Client: How does a binder grip a site that mixes a bulky tryptophan, charged side chains and an open stretch of backbone? My target is a PAS domain-containing protein, and I start from a 63-residue minibinder.

Target: MAHLFICPNCGTRSTASDRQRGFSREARGCPKCGHTFLFELLDDYYPAPDAAFFAADQHGRLIHCGRGSFELTGLDDERVIGRPATEVLGLDWEDGTDYVEQALEWGVRVRDKRVRVHAEGDLPAEATADLFPAYDDDGGLLIILTPVKAAQSST

Starting binder: QSLRERQLEIHFYLRREAKRNFKYVDAELNNDGSVTIIAEDDDYILTITIYKTVRVVMRLRPN

Modelled complex:
Amino acid sequence: MAHLFICPNCGTRSTASDRQRGFSREARGCPKCGHTFLFELLDDYYPAPDAAFFAADQHGRLIHCGRGSFELTGLDDERVIGRPATEVLGLDWEDGTDYVEQALEWGVRVRDKRVRVHAEGDLPAEATADLFPAYDDDGGLLIILTPVKAAQSST
Amino acid sequence: QSLRERQLEIHFYLRREAKRNFKYVDAELNNDGSVTIIAEDDDYILTITIYKTVRVVMRLRPN
Repeated sequence: MAHLFICPNCGTRSTASDRQRGFSREARGCPKCGHTFLFELLDDYYPAPDAAFFAADQHGRLIHCGRGSFELTGLDDERVIGRPATEVLGLDWEDGTDYVEQALEWGVRVRDKRVRVHAEGDLPAEATADLFPAYDDDGGLLIILTPVKAAQSST
Repeated sequence: QSLRERQLEIHFYLRREAKRNFKYVDAELNNDGSVTIIAEDDDYILTITIYKTVRVVMRLRPN
């Protein structure tokens, strides 16, 4: 059985025929950029080229801002690490449910949820969110925000 | 004990029992608000979906 792994820094997908040990015990980390931990997923997931990557701890506090995060939010990751992701990103969910909280509390994957992103001191952006909790209960959350861009509607 | 606390306890109980019997266990939130627990080994895939009723399906892996 093949398992999908995704890097929270560069978005590189990798697979393995067997799970070795949790994310931090993988000997090599990300094969492309060398990031120290990966997220394990059940199914194939193909992030869009413009997707923004964030990782949070088990309490929803940002621990990493990856590919696309600056382009979406304008945030300097040194200033935001350790702060609540929902607050820092200004996440306003279309249906009113706090999906970061739900994914963390229940340990469930959440896919394809519309959210407005109003990062501190920047213009609001509309995105779809995919949220993947870490496989182990004491891990964190991968947050992937894919912008809804006007360029896609202009052609 | 509130209803939400009971539901959360049942969810994690089922995940823990699935982990004892299967190689890999995960869960996802469905669009209708239900939760599906997915457990897999080399031979079988088990799904448990919880909302207003419980549905359990186990099938051979497709290959």

Consultant: It has to cover greasy surfaces while finding partners for any polar groups it buries. All structures and outcomes here are computed predictions, not measurements. In the starting model, the binder's first helix lies against target Trp106, and its first strand pairs with the backbone of target Arg109. Each design is compared with the reference, meaning the best so far.

Client: How does Asp26Ile fare against the starting binder?

Consultant: It is predicted to fare worse. Binder Asp26, in the first strand, touches target Leu42 and forms a salt bridge with target Arg109. Isoleucine cannot pair with that charge, which may be the cost, though the variant has no reliable pose to inspect.

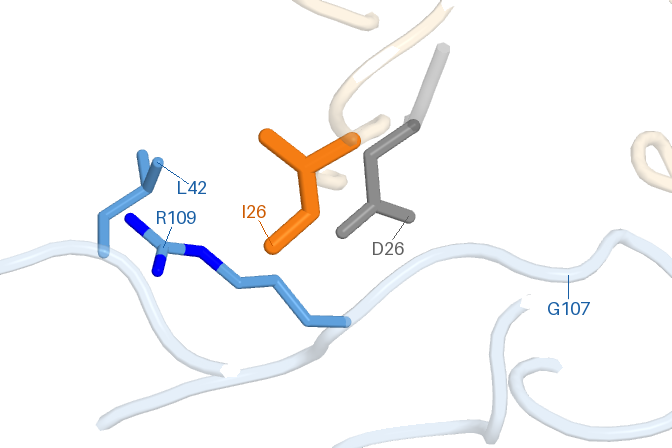
Asp26Ile, with the old side chain in gray, the new one in orange and target Leu42, Gly107 and Arg109 in blue. The close-ups each come from a single predicted structure, whose polar contacts are dashed; only those that persist from model to model count as bonds in the text.

Client: Does Leu8Tyr + Asp26Ile improve binding?

Consultant: No, predicted binding drops. Besides losing the salt bridge, it puts a larger ring where the binder's helical Leu8 rests on target Glu105 and Trp106. Tyrosine does not rescue Ile26, and its own effect is unclear.

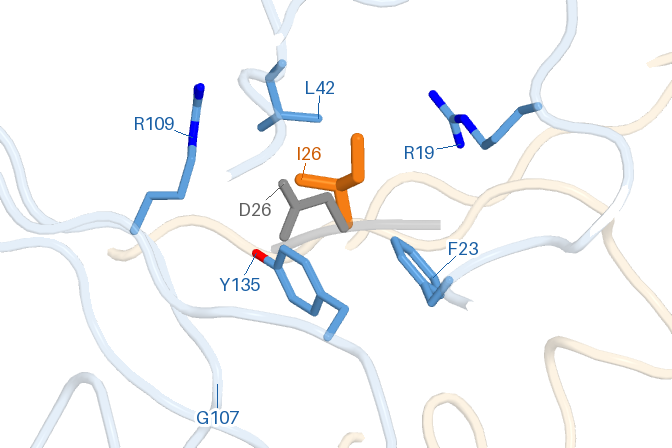
Asp26Ile near target Leu42, Arg109 and Tyr135.

Client: Would Gln7Arg + Lys23Arg bind less well?

Consultant: Yes, less well in the model. Binder Gln7, in the helix, only grazes target Trp106, while Lys23, in the first strand, brushes target Arg19 and Tyr135. Such faint contacts don't explain the loss.

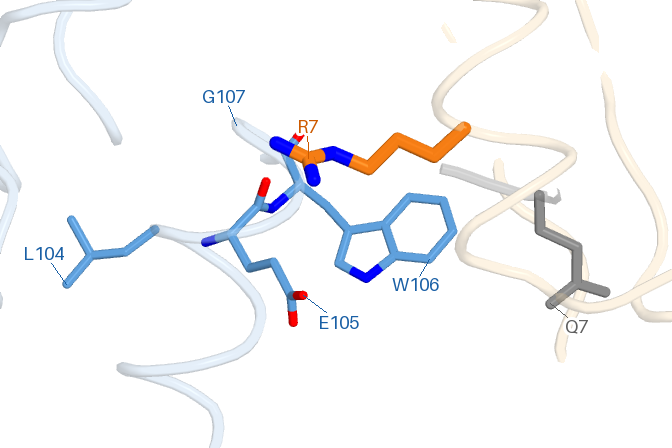
Gln7Arg overlaid on the reference pose, near target Glu105 and Trp106.

Client: How does Val25Met + Arg61Lys affect the favorability of binding?

Consultant: It is computed to go down. Binder Val25 hydrogen-bonds to target Tyr135 through its backbone, as methionine could too, and Arg61, in the fourth strand, hardly reaches target Met1. The cause remains open.

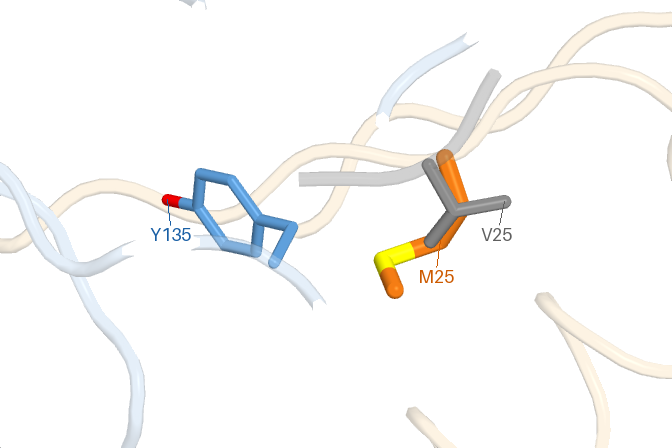
Val25Met beside target Tyr135.

Client: Is Leu8Tyr + Tyr24Ile likely to harm binding?

Consultant: Yes, harm is predicted. Tyr24, in the binder's first strand, lies against target Met1, His3, Arg19 and Leu42. Isoleucine probably covers less of that patch, but the helix swap could also contribute.

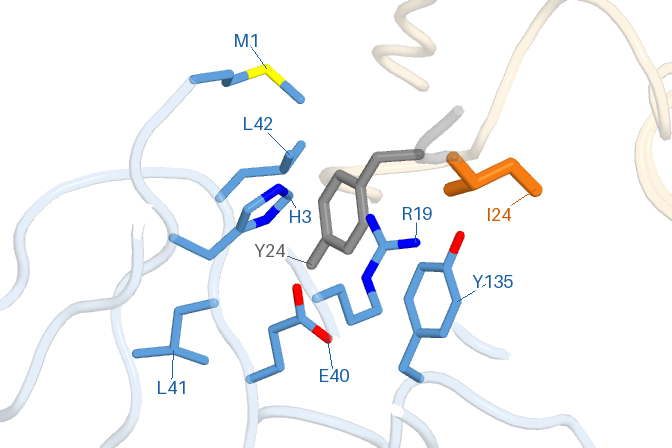
Tyr24Ile overlaid on the reference pose, with target Met1, His3, Arg19 and Leu42.

Client: How does Leu8Val + Phe12Val compare with the reference?

Consultant: It is expected to do worse. Both original helix residues nestle against target Trp106. Valines are shorter and less suited to a helix, so poorer packing and a less stable helix are both plausible.

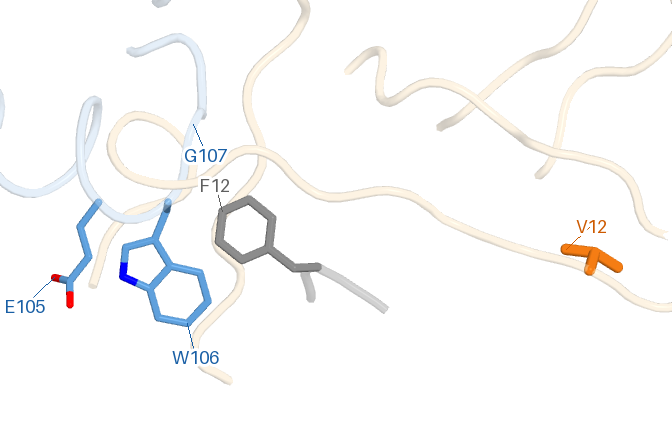
Phe12Val overlaid on the reference pose, near target Trp106.

Client: Does Asp26Ile + Ile38Leu bind better?

Consultant: No, modelled binding is worse. Binder Ile38, in the second strand, only skims target Arg109, and leucine there apparently cannot make up for the missing salt bridge.

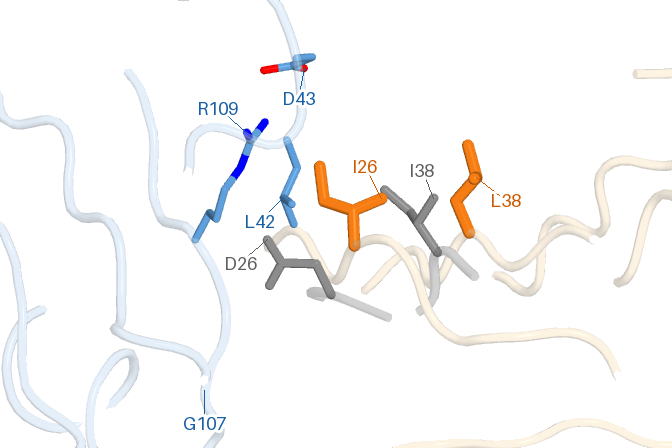
Asp26Ile + Ile38Leu with target Leu42, Asp43 and Arg109.

Client: Would Arg15Pro + Leu29Lys weaken binding?

Consultant: Yes, according to the prediction. Binder Arg15 hydrogen-bonds to the backbone of target Trp106 and Gly107; proline cannot do that, and tends to break helices. Binder Leu29 sits against target Tyr99, Gln102 and Val110, a largely nonpolar spot for lysine's charge. Either swap could be responsible.

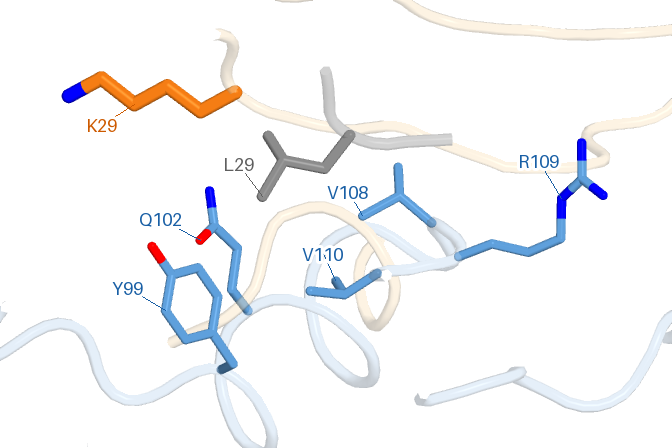
Leu29Lys overlaid on the reference pose, with target Tyr99, Gln102 and Val110.

Client: What does Leu8Phe + Tyr24Ile do to binding?

Consultant: Predicted binding becomes less favorable. Again the binder gives up its ring beside target His3 and Leu42 while adding bulk near target Trp106. Neither swap is tested alone, so their effects can't be separated.

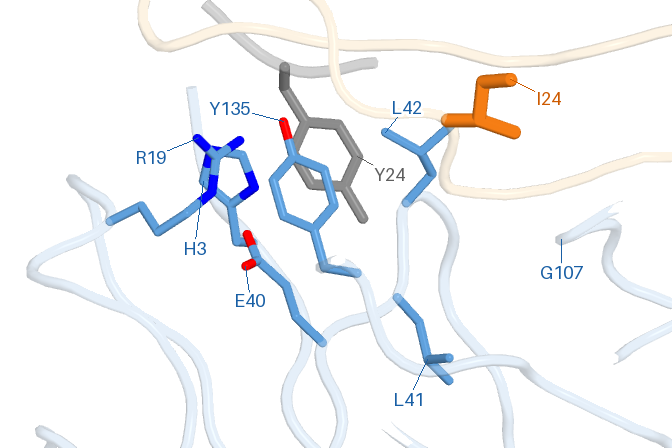
Tyr24Ile overlaid on the reference pose, near target His3, Arg19 and Leu42.

Client: Is Asp26Val likely to be harmful?

Consultant: Yes, the prediction suggests so. Valine suits strands, but like isoleucine it offers no charge to target Arg109.

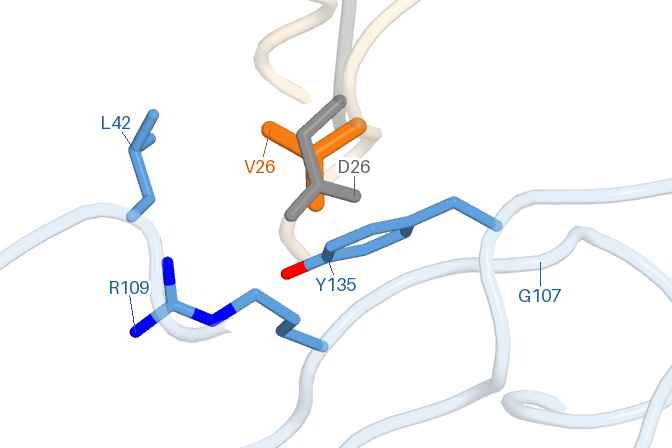
Asp26Val with target Leu42, Arg109 and Tyr135.

Client: How does Asp26Ala fare?

Consultant: Worse, as modelled. Since a small side chain also loses, the missing charge seems a likelier cause than crowding. As with all the preceding variants, its placement on the target is uncertain, and the starting binder remains the reference.

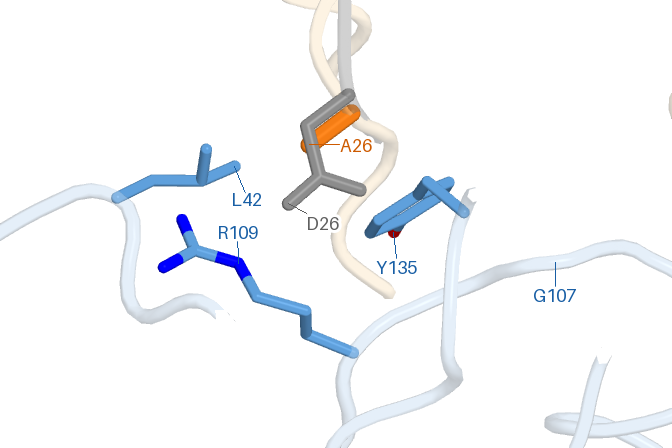
Asp26Ala with target Leu42, Arg109 and Tyr135.

Client: Does Arg4Tyr make it bind better?

Consultant: Yes, predicted binding rises greatly. Arg4, early in the binder's helix, forms a salt bridge with target Glu105. Tyr4 instead lies against both Glu105 and Trp106 and hydrogen-bonds to each, suggesting that a ring with a polar tip suits this spot. Binder Arg15 loses its bond to the Trp106 backbone, and binder Val35 its contact with target Val108, but the trade is favorable. This design becomes the reference, carrying Tyr4 forward.

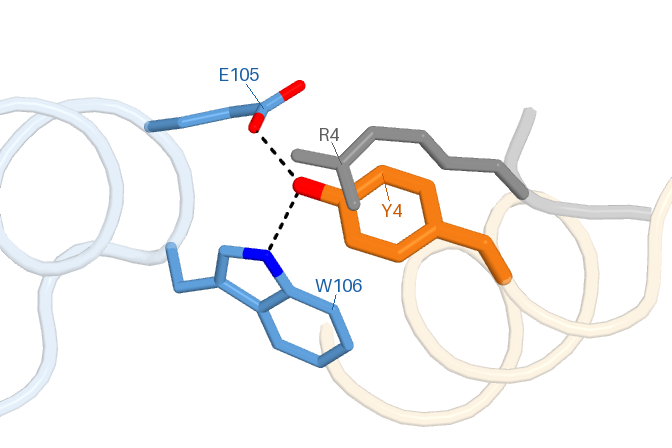
Arg4Tyr beside target Glu105 and Trp106.

Client: Would Gln7Asn + Asp26Lys bind less well than that reference?

Consultant: Yes, it is expected to. Binder Gln7 now rests on target Trp106, which the shorter asparagine scarcely reaches. Lys26 keeps contact with target Leu42 but switches the salt bridge from target Arg109 to Asp43. The lost Arg15 and Val35 contacts return, yet that isn't enough. Thinner packing or a positive charge near Arg109 may be the cost.

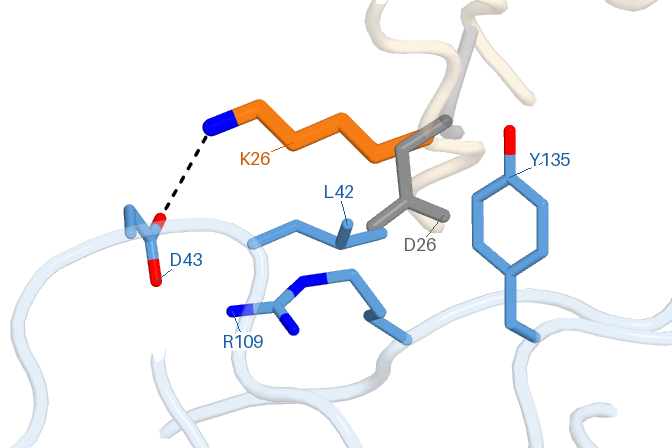
Asp26Lys with target Leu42, Asp43 and Arg109.

Client: How is binding affected by Leu8Ile + Ala27Asp?

Consultant: Its computed favorability falls sharply, and no dependable pose emerges. Binder Ala27 pairs backbone to backbone with target Arg109, where aspartate might bury a charge and disturb the strand. Branched Ile8 might also fit target Glu105 and Trp106 less well than leucine.

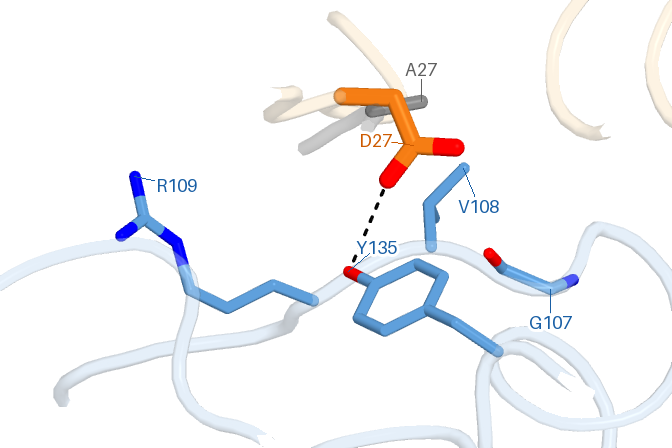
Ala27Asp near target Val108, Arg109 and Tyr135.

Client: Is Tyr4Leu likely to hurt?

Consultant: Yes, a large loss is predicted, with no trustworthy pose. Leucine has neither the ring nor the hydroxyl that tyrosine presents to target Glu105 and Trp106, so greasiness alone appears insufficient. Tyr4 stays.

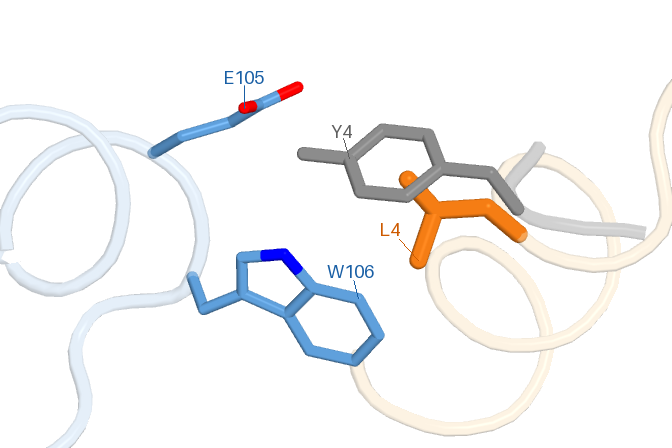
Tyr4Leu beside target Glu105 and Trp106.

Client: How does Asp26Ile + Glu40Tyr fare?

Consultant: It is predicted to fare better, and becomes the reference. Ile26 gives up the salt bridge and fits against target Leu42, Arg109 and Tyr135. In the binder's second strand, Glu40 touches target Met1 and bonds to its backbone; Tyr40 spreads across Met1, His3 and Leu42 and hydrogen-bonds to His3. Binder Lys19 and Ala27 gain hydrogen bonds to target Tyr135, and binder Arg15 settles against target Gly107.

Ile26 loses in the starting binder, so context seems to matter: the salt bridge may be dispensable once Tyr4 and Tyr40 add their contacts. Tyr40 is never tested alone, so neither new swap gets sole credit.

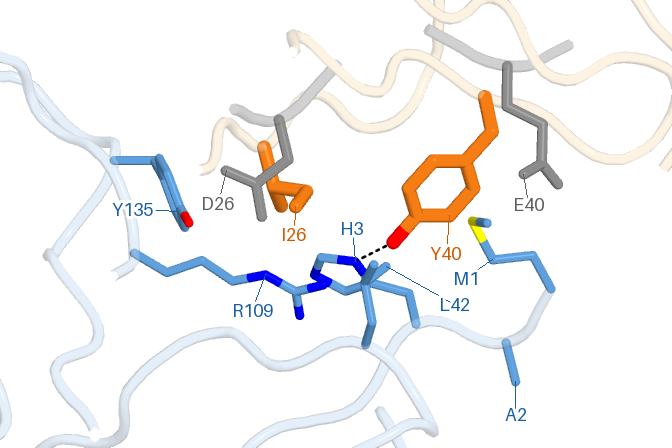
Asp26Ile + Glu40Tyr with target Met1, His3, Leu42, Arg109 and Tyr135.

Client: Which design ranks highest overall?

Consultant: Arg4Tyr + Asp26Ile + Glu40Tyr, which has a confidently modelled interface and is predicted to bind far better than the start.

Final binder: QSLYERQLEIHFYLRREAKRNFKYVIAELNNDGSVTIIAYDDDYILTITIYKTVRVVMRLRPN

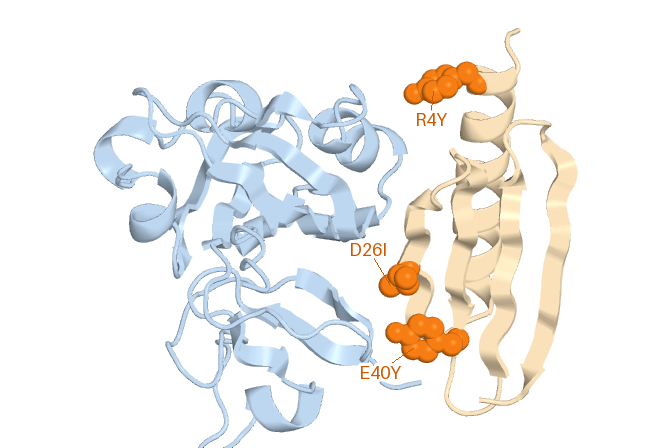
The final complex, with the target pale blue, the binder pale orange and the side chains changed by Arg4Tyr + Asp26Ile + Glu40Tyr as orange spheres.

Client: What does this target want from a binder?

Consultant: The predictions favor a helix that surrounds target Trp106. Tyrosine at binder position 4 has the clearest support, alongside Gln7, Leu8, His11 and Phe12. They also favor a strand paired with target Arg109 through small Ala27 and nonpolar Leu29, with binder Glu28 supplying a salt bridge. Near target His3 and Leu42, they favor binder Tyr24 and the combination of Ile26 with Tyr40.

They argue against leucine at position 4 and against removing Asp26 without compensating contacts. More tentatively, because these swaps come in pairs, avoid proline in the helix, smaller side chains at 8, 12 or 24, and charges at 27 or 29.